Biochemist: The target is a BolA family protein, with this sequence: MDTTSIEQMIQTGLPDAKVAVTGDDGVHFEALVVSPSFTGKSTLQRHRLVYATLGKLMGNEIHALGLRTETPEESN

The starting nanobody, numbered sequentially like the target, is: QLQLVESGGGLVQAGGSMRLSCAASRNIRVYIIGWHRQAPGKQRELVAKIVTGLTLYADSVKGRFTISRDNTKNTVYLQMNSLKVEDTAVYYCAAERPSFPPMYWGQGTQVTVSS

In silico complex, binder last:
Amino acid sequence: MDTTSIEQMIQTGLPDAKVAVTGDDGVHFEALVVSPSFTGKSTLQRHRLVYATLGKLMGNEIHALGLRTETPEESN
Amino acid sequence: QLQLVESGGGLVQAGGSMRLSCAASRNIRVYIIGWHRQAPGKQRELVAKIVTGLTLYADSVKGRFTISRDNTKNTVYLQMNSLKVEDTAVYYCAAERPSFPPMYWGQGTQVTVSS
């Protein structure tokens, strides 16, 4: 599993987001996801939205995905 | 640990340009690298950040500043154009993992924009 594929899946599932994914080993990843749709949502709610974009890949091709979720205002 | 050294600051006339550099002591491919600034009497604020191919800018600098990275030199740059007196600040380079602290900071470099 590569970082570009993960970025594209998150981007498809959250069209208003800016997404960057890092990972050195092909199975453990970190992502920065910036979306105005996160406004008013808790960290847990935001994480659930991101994980939903990846479906069954979570737990299979992706062993761990660390998340940093921000609104555009929080990114400043 | 990761060390960051800024350079390129100084005095510049309003409307002018300046390029800051941030040299890292090791590979920075997995880090969010950002430039922050702190003007006298103000809180430190993010100016720009880069991670992988994503760049993000504060509204106050969009269209004037460009962040870029040279992974072969472990160096991040901030090209600052159309400088305003309001851009006067100490500029700090910072690095962090997306989901894992801590944040690493450079020593800062002074940028002074004169009218």
């Amino acid at each position: 599993m590569d970082t570009t594929s993960i970025e594209q899946m998150i981007q498809t599932g959250l069209p208003d987001a800016k997404v960057a994914v890092t990972g050195d080993d092909g199975v453990h990843f970190e992502a920065l996801v910036v979306s105005p749709s996160f406004t008013g949502k808790s960290t847990l709610q935001r994480h659930r939205l991101v994980y939903a974009t990846l479906g069954k890949l979570m737990g299979n091709e992706i062993h761990a995905l660390g998340l940093r979720t921000e609104t555009p205002e929080e990114s400043n | 640990q990761l060390q960051l050294v800024e350079s390129g600051g100084g005095l510049v006339q309003a409307g002018g340009s300046m390029r800051l550099s941030c040299a890292a002591s090791r590979n920075i491919r997995v880090y969010i690298i950002g430039w922050h600034r702190q003007a006298p009497g103000k809180q430190r604020e993010l100016v720009a950040k880069i991670v992988t191919g994503l760049t993000l800018y504060a509204d106050s600098v969009k269209g004037r500043f460009t962040i870029s990275r040279d992974n072969t030199k472990n160096t991040v740059y901030l090209q600052m154009n159309s400088l305003k007196v309001e851009d006067t600040a100490v500029y700090y380079c910072a690095a962090e993992r997306p989901s894992f602290p801590p944040m690493y900071w450079g020593q800062g470099t002074q940028v002074t924009v004169s009218s």

Structural biologist: All the structures and effects we discuss are computed from predicted models of the binding interface, and none is measured.

Biochemist: Round 1 is p.Thr52Pro, in the binder's CDR2. What happens?

Structural biologist: Predicted binding is far weaker. Thr52 only grazes target Glu7, Ala20, Val21 and Thr22, yet with proline there is no reliable model of the complex. Proline restricts the backbone and removes its amide hydrogen, so it may distort the loop. Threonine stays.

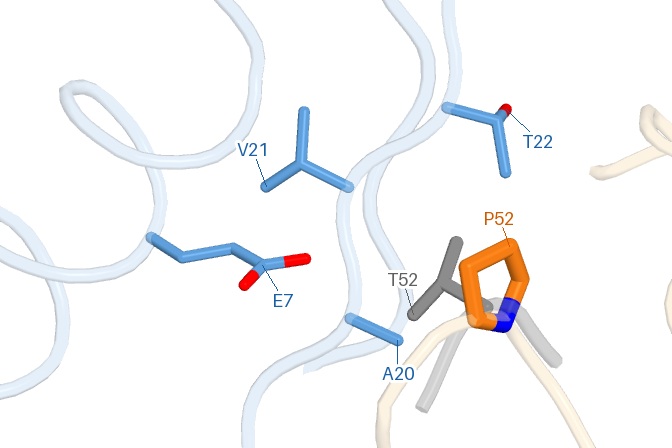
The p.Thr52Pro variant laid onto the parent's pose near target Glu7, Ala20, Val21 and Thr22, with the old side chain gray, the new one orange and target residues blue. In every panel, a dashed line is a polar contact in that particular model; the discussion ignores those that don't recur across predictions.

Biochemist: What about round 2, p.Val30Asn in CDR1?

Structural biologist: It is predicted to improve binding greatly. Valine rests against target Thr22. Asparagine keeps that contact and adds a hydrogen bond to Asp24 in a target loop, while binder Ile32 gains packing against target Arg68. An amide probably suits this polar patch better than a hydrocarbon does. This variant becomes the parent sequence.

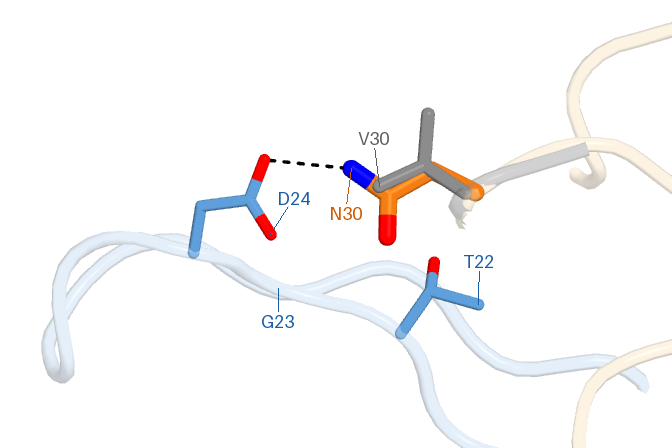
The p.Val30Asn mutation beside target Thr22, Gly23 and Asp24.

Biochemist: Round 3 puts p.Leu54Lys into CDR2. How does it compare with that parent?

Structural biologist: Predicted affinity decreases sharply. Leu54 lies against Lys18 and Ala20 on a target strand, whereas the lysine variant cannot be placed with confidence. Losing leucine's hydrophobic fit is a plausible cause, perhaps compounded by a positive charge beside target Lys18. Leucine is retained.

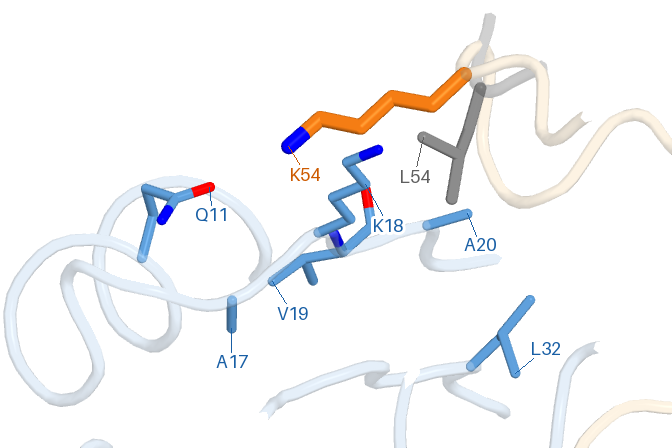
The p.Leu54Lys variant laid onto the parent's pose, with target Gln11, Ala17, Lys18, Val19, Ala20 and Leu32.

Biochemist: And round 4, p.Arg97Lys in CDR3?

Structural biologist: That is expected to hurt badly. Arg97 packs against target Glu30 and forms a salt bridge with it, but lysine yields no dependable bound arrangement. Both are positive, so the reach and flat, hydrogen-bonding tip of arginine may matter beyond its charge. The parent sequence keeps Arg97.

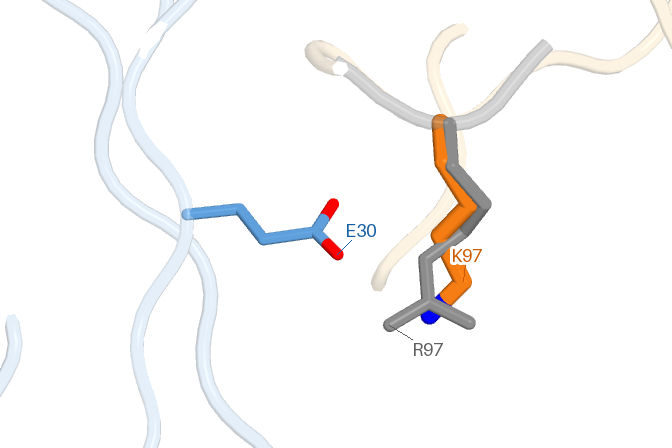
The p.Arg97Lys mutation next to target Glu30.

Biochemist: Round 5 is p.Arg29Ala, in CDR1. What does that do?

Structural biologist: It is predicted to impair binding, so it is dropped. Arg29 lightly touches target Thr22 and Asp24, and alanine keeps only the brush with Thr22. A long, positive side chain near the acidic Asp24 may be useful even without close packing.

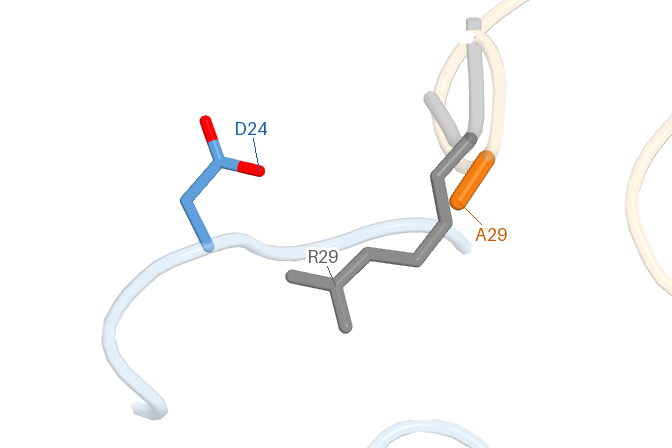
The p.Arg29Ala mutation with target Asp24.

Biochemist: How does p.Leu56Phe, in CDR2, fare in round 6?

Structural biologist: Predicted binding is about the same. Leucine contacts target Lys18, and phenylalanine also reaches target Leu32, Val34 and Ser75, while binder Leu54 picks up target Val19. The contacts don't explain why this broader packing brings no benefit. Leu56 remains.

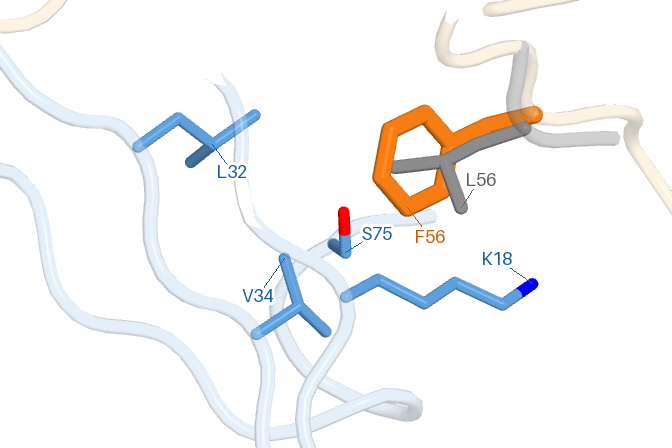
The p.Leu56Phe mutation among target Lys18, Leu32, Val34 and Ser75.

Biochemist: Round 7 repeats p.Thr52Pro, now with Asn30 in the binder. What is the result?

Structural biologist: Predicted affinity again decreases steeply. Threonine's glancing contacts with target Glu7, Ala20, Val21 and Thr22 give way to a complex too uncertain to interpret. The same result in both backgrounds fits a local backbone problem, and the mutation is set aside.

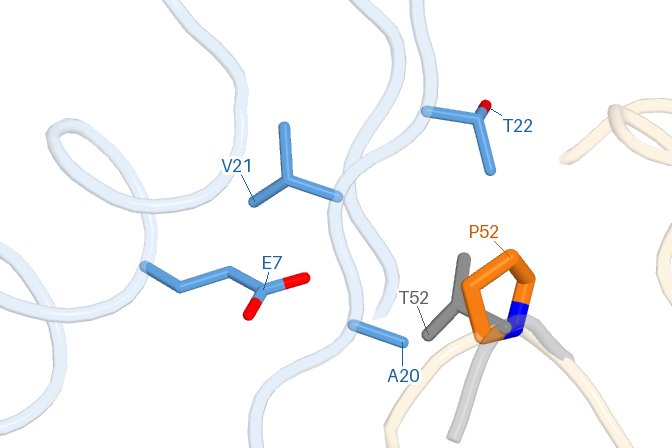
The p.Thr52Pro mutation near target Glu7, Ala20, Val21 and Thr22.

Biochemist: What comes of p.Leu54Phe in round 8?

Structural biologist: It is expected to hurt a great deal. Leucine packs against target Lys18 and Ala20, but with phenylalanine the binder has no trustworthy placement. Hydrophobicity alone seems insufficient, and a rigid ring may not fit where the branched side chain does. The parent sequence is unchanged.

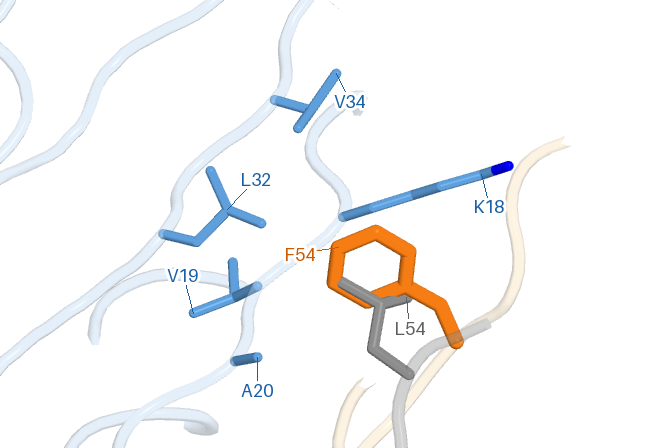
The p.Leu54Phe mutation with target Lys18, Val19, Ala20, Leu32 and Val34.

Biochemist: Round 9 changes the neighbouring CDR2 residue, with p.Gly53Arg. How does it do?

Structural biologist: Predicted binding is stronger. Glycine has no consistent contact with the target, whereas arginine forms a salt bridge with Glu7 on a target helix. Binder Lys49 also gains a hydrogen bond to target Ser75, so either polar interaction could contribute. Arg53 joins Asn30 in the parent sequence.

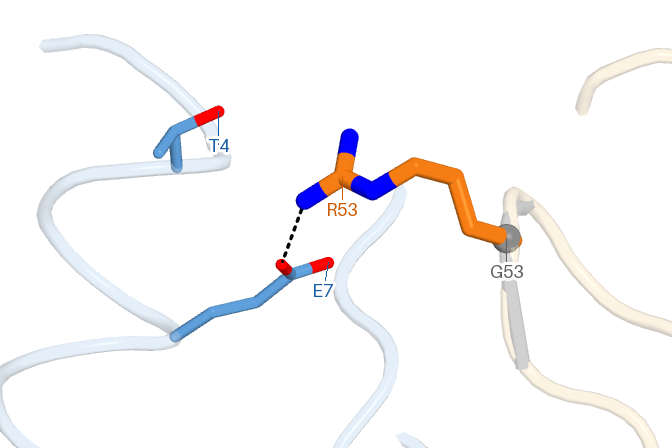
The p.Gly53Arg mutation beside target Thr4 and Glu7.

Biochemist: And p.Tyr57Arg, also in CDR2, in round 10?

Structural biologist: It is predicted to impair binding severely. Tyrosine and arginine both just skim target Asn76, so the contacts don't account for the loss. The aromatic ring might support the nanobody's own structure in a way that a flexible, charged side chain cannot. Tyr57 is kept.

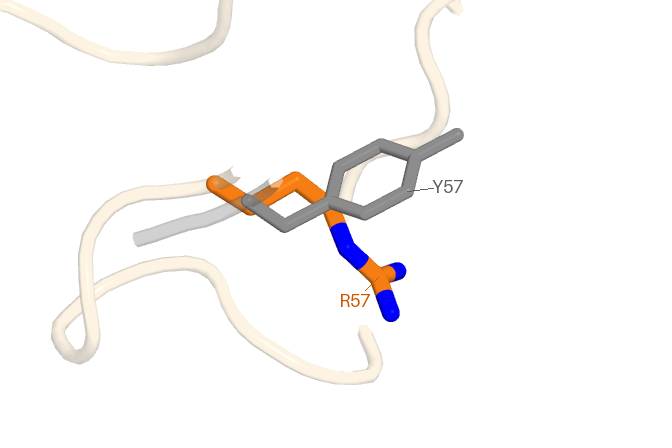
The p.Tyr57Arg mutation, with no target residue close enough to be drawn.

Biochemist: Round 11 brings p.Val51Leu to CDR2. What is its effect?

Structural biologist: Predicted affinity increases. Valine packs only against target Ala20, while the longer leucine also reaches Thr22 and Leu32, probably covering that strand surface better. Binder Lys49 now packs against target Ser75 instead of hydrogen bonding to it. Binder Ile32 loses its packing on target Arg68, and binder Arg53 its salt bridge to target Glu7, so neither contact appears essential. Leu51 is carried forward.

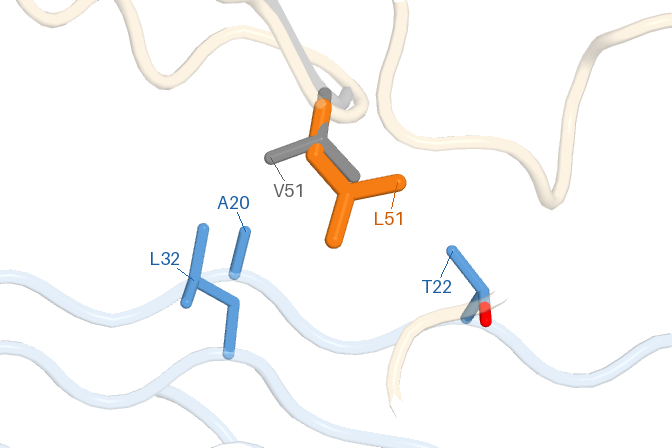
The p.Val51Leu mutation with target Ala20, Thr22 and Leu32.

Biochemist: What does p.Leu54Tyr do in round 12?

Structural biologist: Predicted binding is much weaker. Leu54 by now contacts target Lys18, Val19, Ala20 and Leu32, and so does tyrosine, but the surroundings change. Binder Lys49 loses its salt bridge to target Glu70 and its packing on Ser75, and binder Leu51 loses target Leu32.

That comes despite new packing of binder Ile32 on target Leu32, a backbone hydrogen bond from binder Thr55 to target Lys18, and the return of binder Arg53's bridge to target Glu7. The ring may shift the interface. Together with lysine and phenylalanine, this suggests the site needs leucine's size and shape, and Leu54 stays.

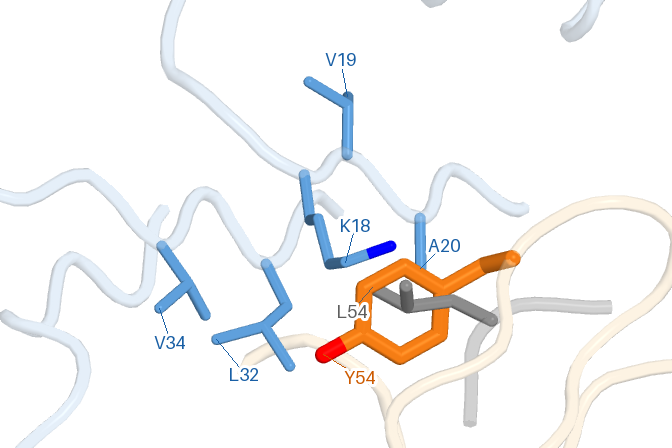
The p.Leu54Tyr mutation among target Lys18, Val19, Ala20, Leu32 and Val34.

Biochemist: Round 13 is p.Ile32Pro, in CDR1. How does that turn out?

Structural biologist: Predicted affinity decreases greatly. Ile32 makes only faint contact with target Leu32 and Arg68, yet the proline variant gives no convincing complex. Proline may disturb the backbone that positions CDR1. The mutation is not kept.

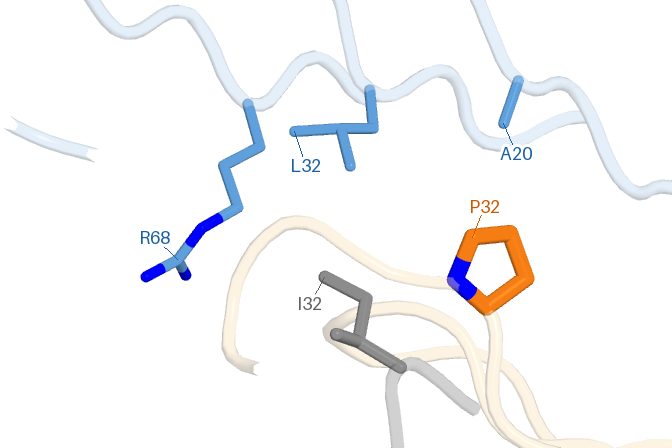
The p.Ile32Pro mutation near target Ala20, Leu32 and Arg68.

Biochemist: What about p.Leu51Tyr in round 14?

Structural biologist: It is expected to make little difference. Tyrosine keeps leucine's contacts with target Ala20, Thr22 and Leu32 and adds Ala31. It also hydrogen bonds to the side chain of target Thr22 and the backbone of Thr22 and Glu30, while binder Leu54 loses target Val19. The cost of taking a hydroxyl out of water may offset the new bonds. The parent sequence retains Leu51.

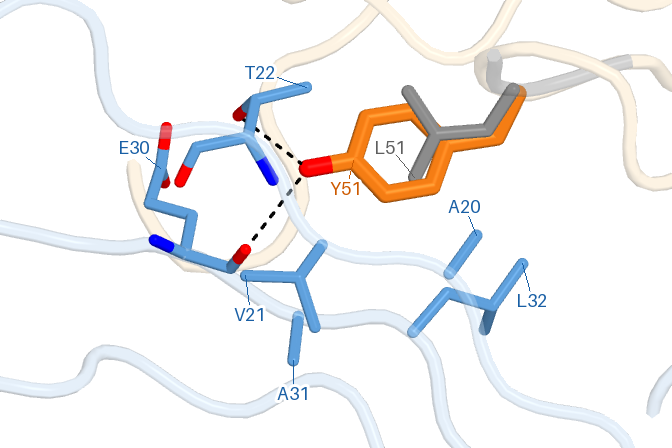
The p.Leu51Tyr mutation with target Ala20, Val21, Thr22, Glu30, Ala31 and Leu32.

Biochemist: Round 15 places p.Pro98Asp in CDR3. What follows?

Structural biologist: It is predicted to impair binding heavily. Pro98 sits against target Glu30, and with aspartate the binder's position becomes uncertain. A negative charge there could repel Glu30, and the loop may also miss proline's rigidity. Pro98 remains.

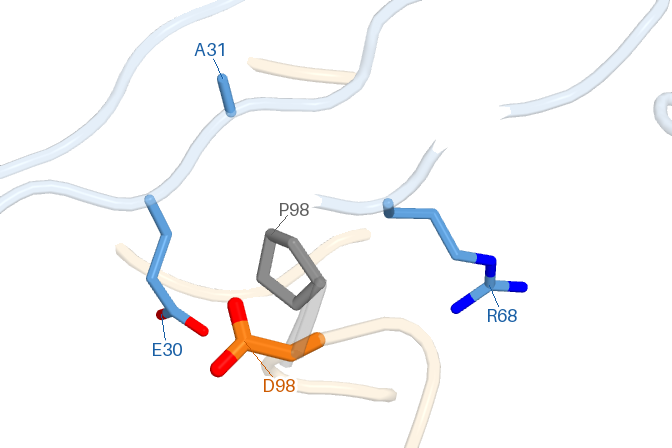
The p.Pro98Asp variant laid onto the parent's pose, with target Glu30, Ala31 and Arg68.

Biochemist: And round 16, p.Ile32Met?

Structural biologist: That is expected to hurt. Where isoleucine just brushes target Leu32 and Arg68, methionine packs against Arg68, and binder Arg53 regains its salt bridge to target Glu7. These gains don't explain the decline. Given the proline result too, beta-branched isoleucine may best support the local backbone, and it is retained.

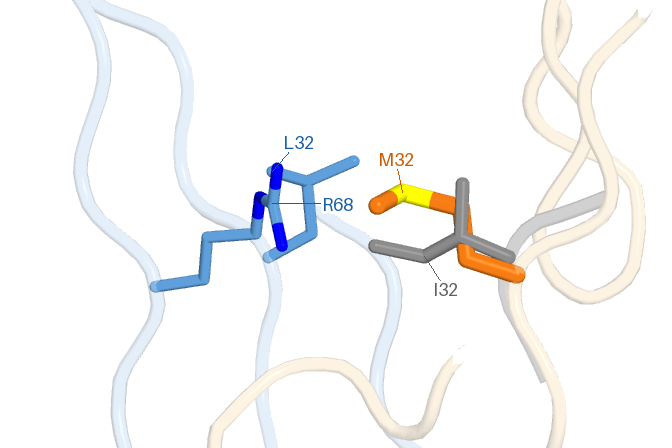
The p.Ile32Met mutation beside target Leu32 and Arg68.

Biochemist: How does p.Tyr57Phe compare in round 17?

Structural biologist: Predicted affinity is essentially unchanged. Either ring only grazes target Asn76. Since phenylalanine is tolerated and arginine is not, the ring seems to matter more than the hydroxyl. The parent sequence keeps Tyr57.

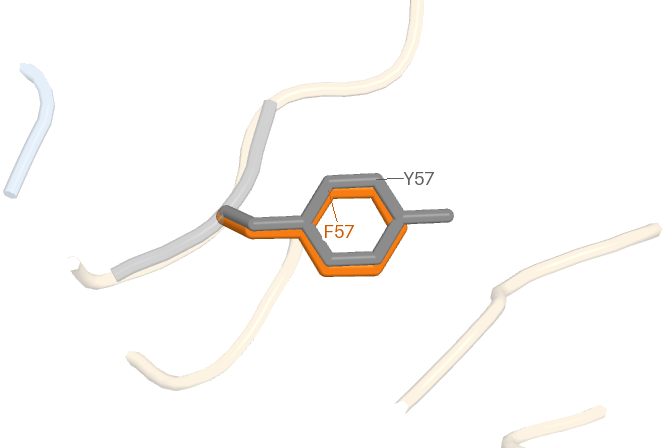
The p.Tyr57Phe mutation, with no target residue near enough to be shown.

Biochemist: Which variant ranks highest overall?

Structural biologist: The one combining p.Val30Asn, p.Val51Leu and p.Gly53Arg. Its predicted binding is far stronger than that of the starting nanobody, and its interface is modelled with confidence.

Its sequence is: QLQLVESGGGLVQAGGSMRLSCAASRNIRNYIIGWHRQAPGKQRELVAKILTRLTLYADSVKGRFTISRDNTKNTVYLQMNSLKVEDTAVYYCAAERPSFPPMYWGQGTQVTVSS

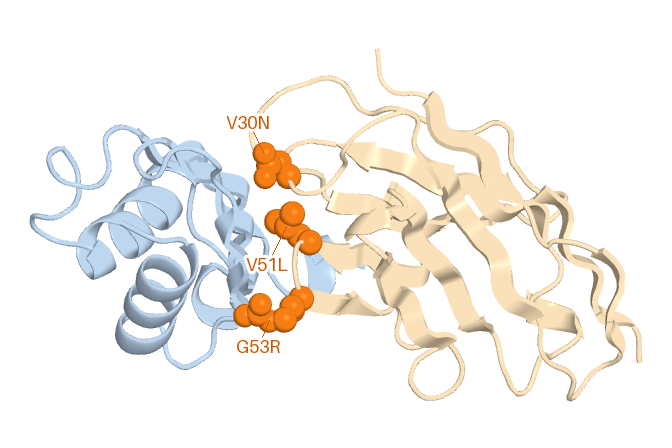
The whole final complex, with the target pale blue, the binder pale orange and the side chains that differ from the start as orange spheres.

Biochemist: So what does this target want from a binder?

Structural biologist: The predictions favor hydrophobic packing on the target's strands, with polar partners around it. Binder position 54 prefers leucine over target Lys18, Val19, Ala20 and Leu32. Position 51 favors a side chain long enough to span target Ala20, Thr22 and Leu32, with leucine and tyrosine doing about equally well.

Target Asp24 takes a hydrogen bond from binder Asn30 and, in the final model, a salt bridge from binder Arg29. Target Glu30 is met by the binder's CDR3, through a salt bridge from Arg97, hydrogen bonds from Ser99 and packing from Pro98 and Phe100. Binder Lys49 and Glu96 pair with target Glu70 and Arg68 respectively, though no mutation tests them. Arginine is favored over glycine at binder position 53, even though its salt bridge does not persist.

On the binder, the predictions argue against proline at 32 or 52, methionine at 32, lysine or aromatic rings at 54, alanine at 29, lysine at 97 and aspartate at 98. They favor keeping an aromatic ring at 57. Extra contacts alone, as with Phe56 or Tyr51, are not enough to raise predicted affinity.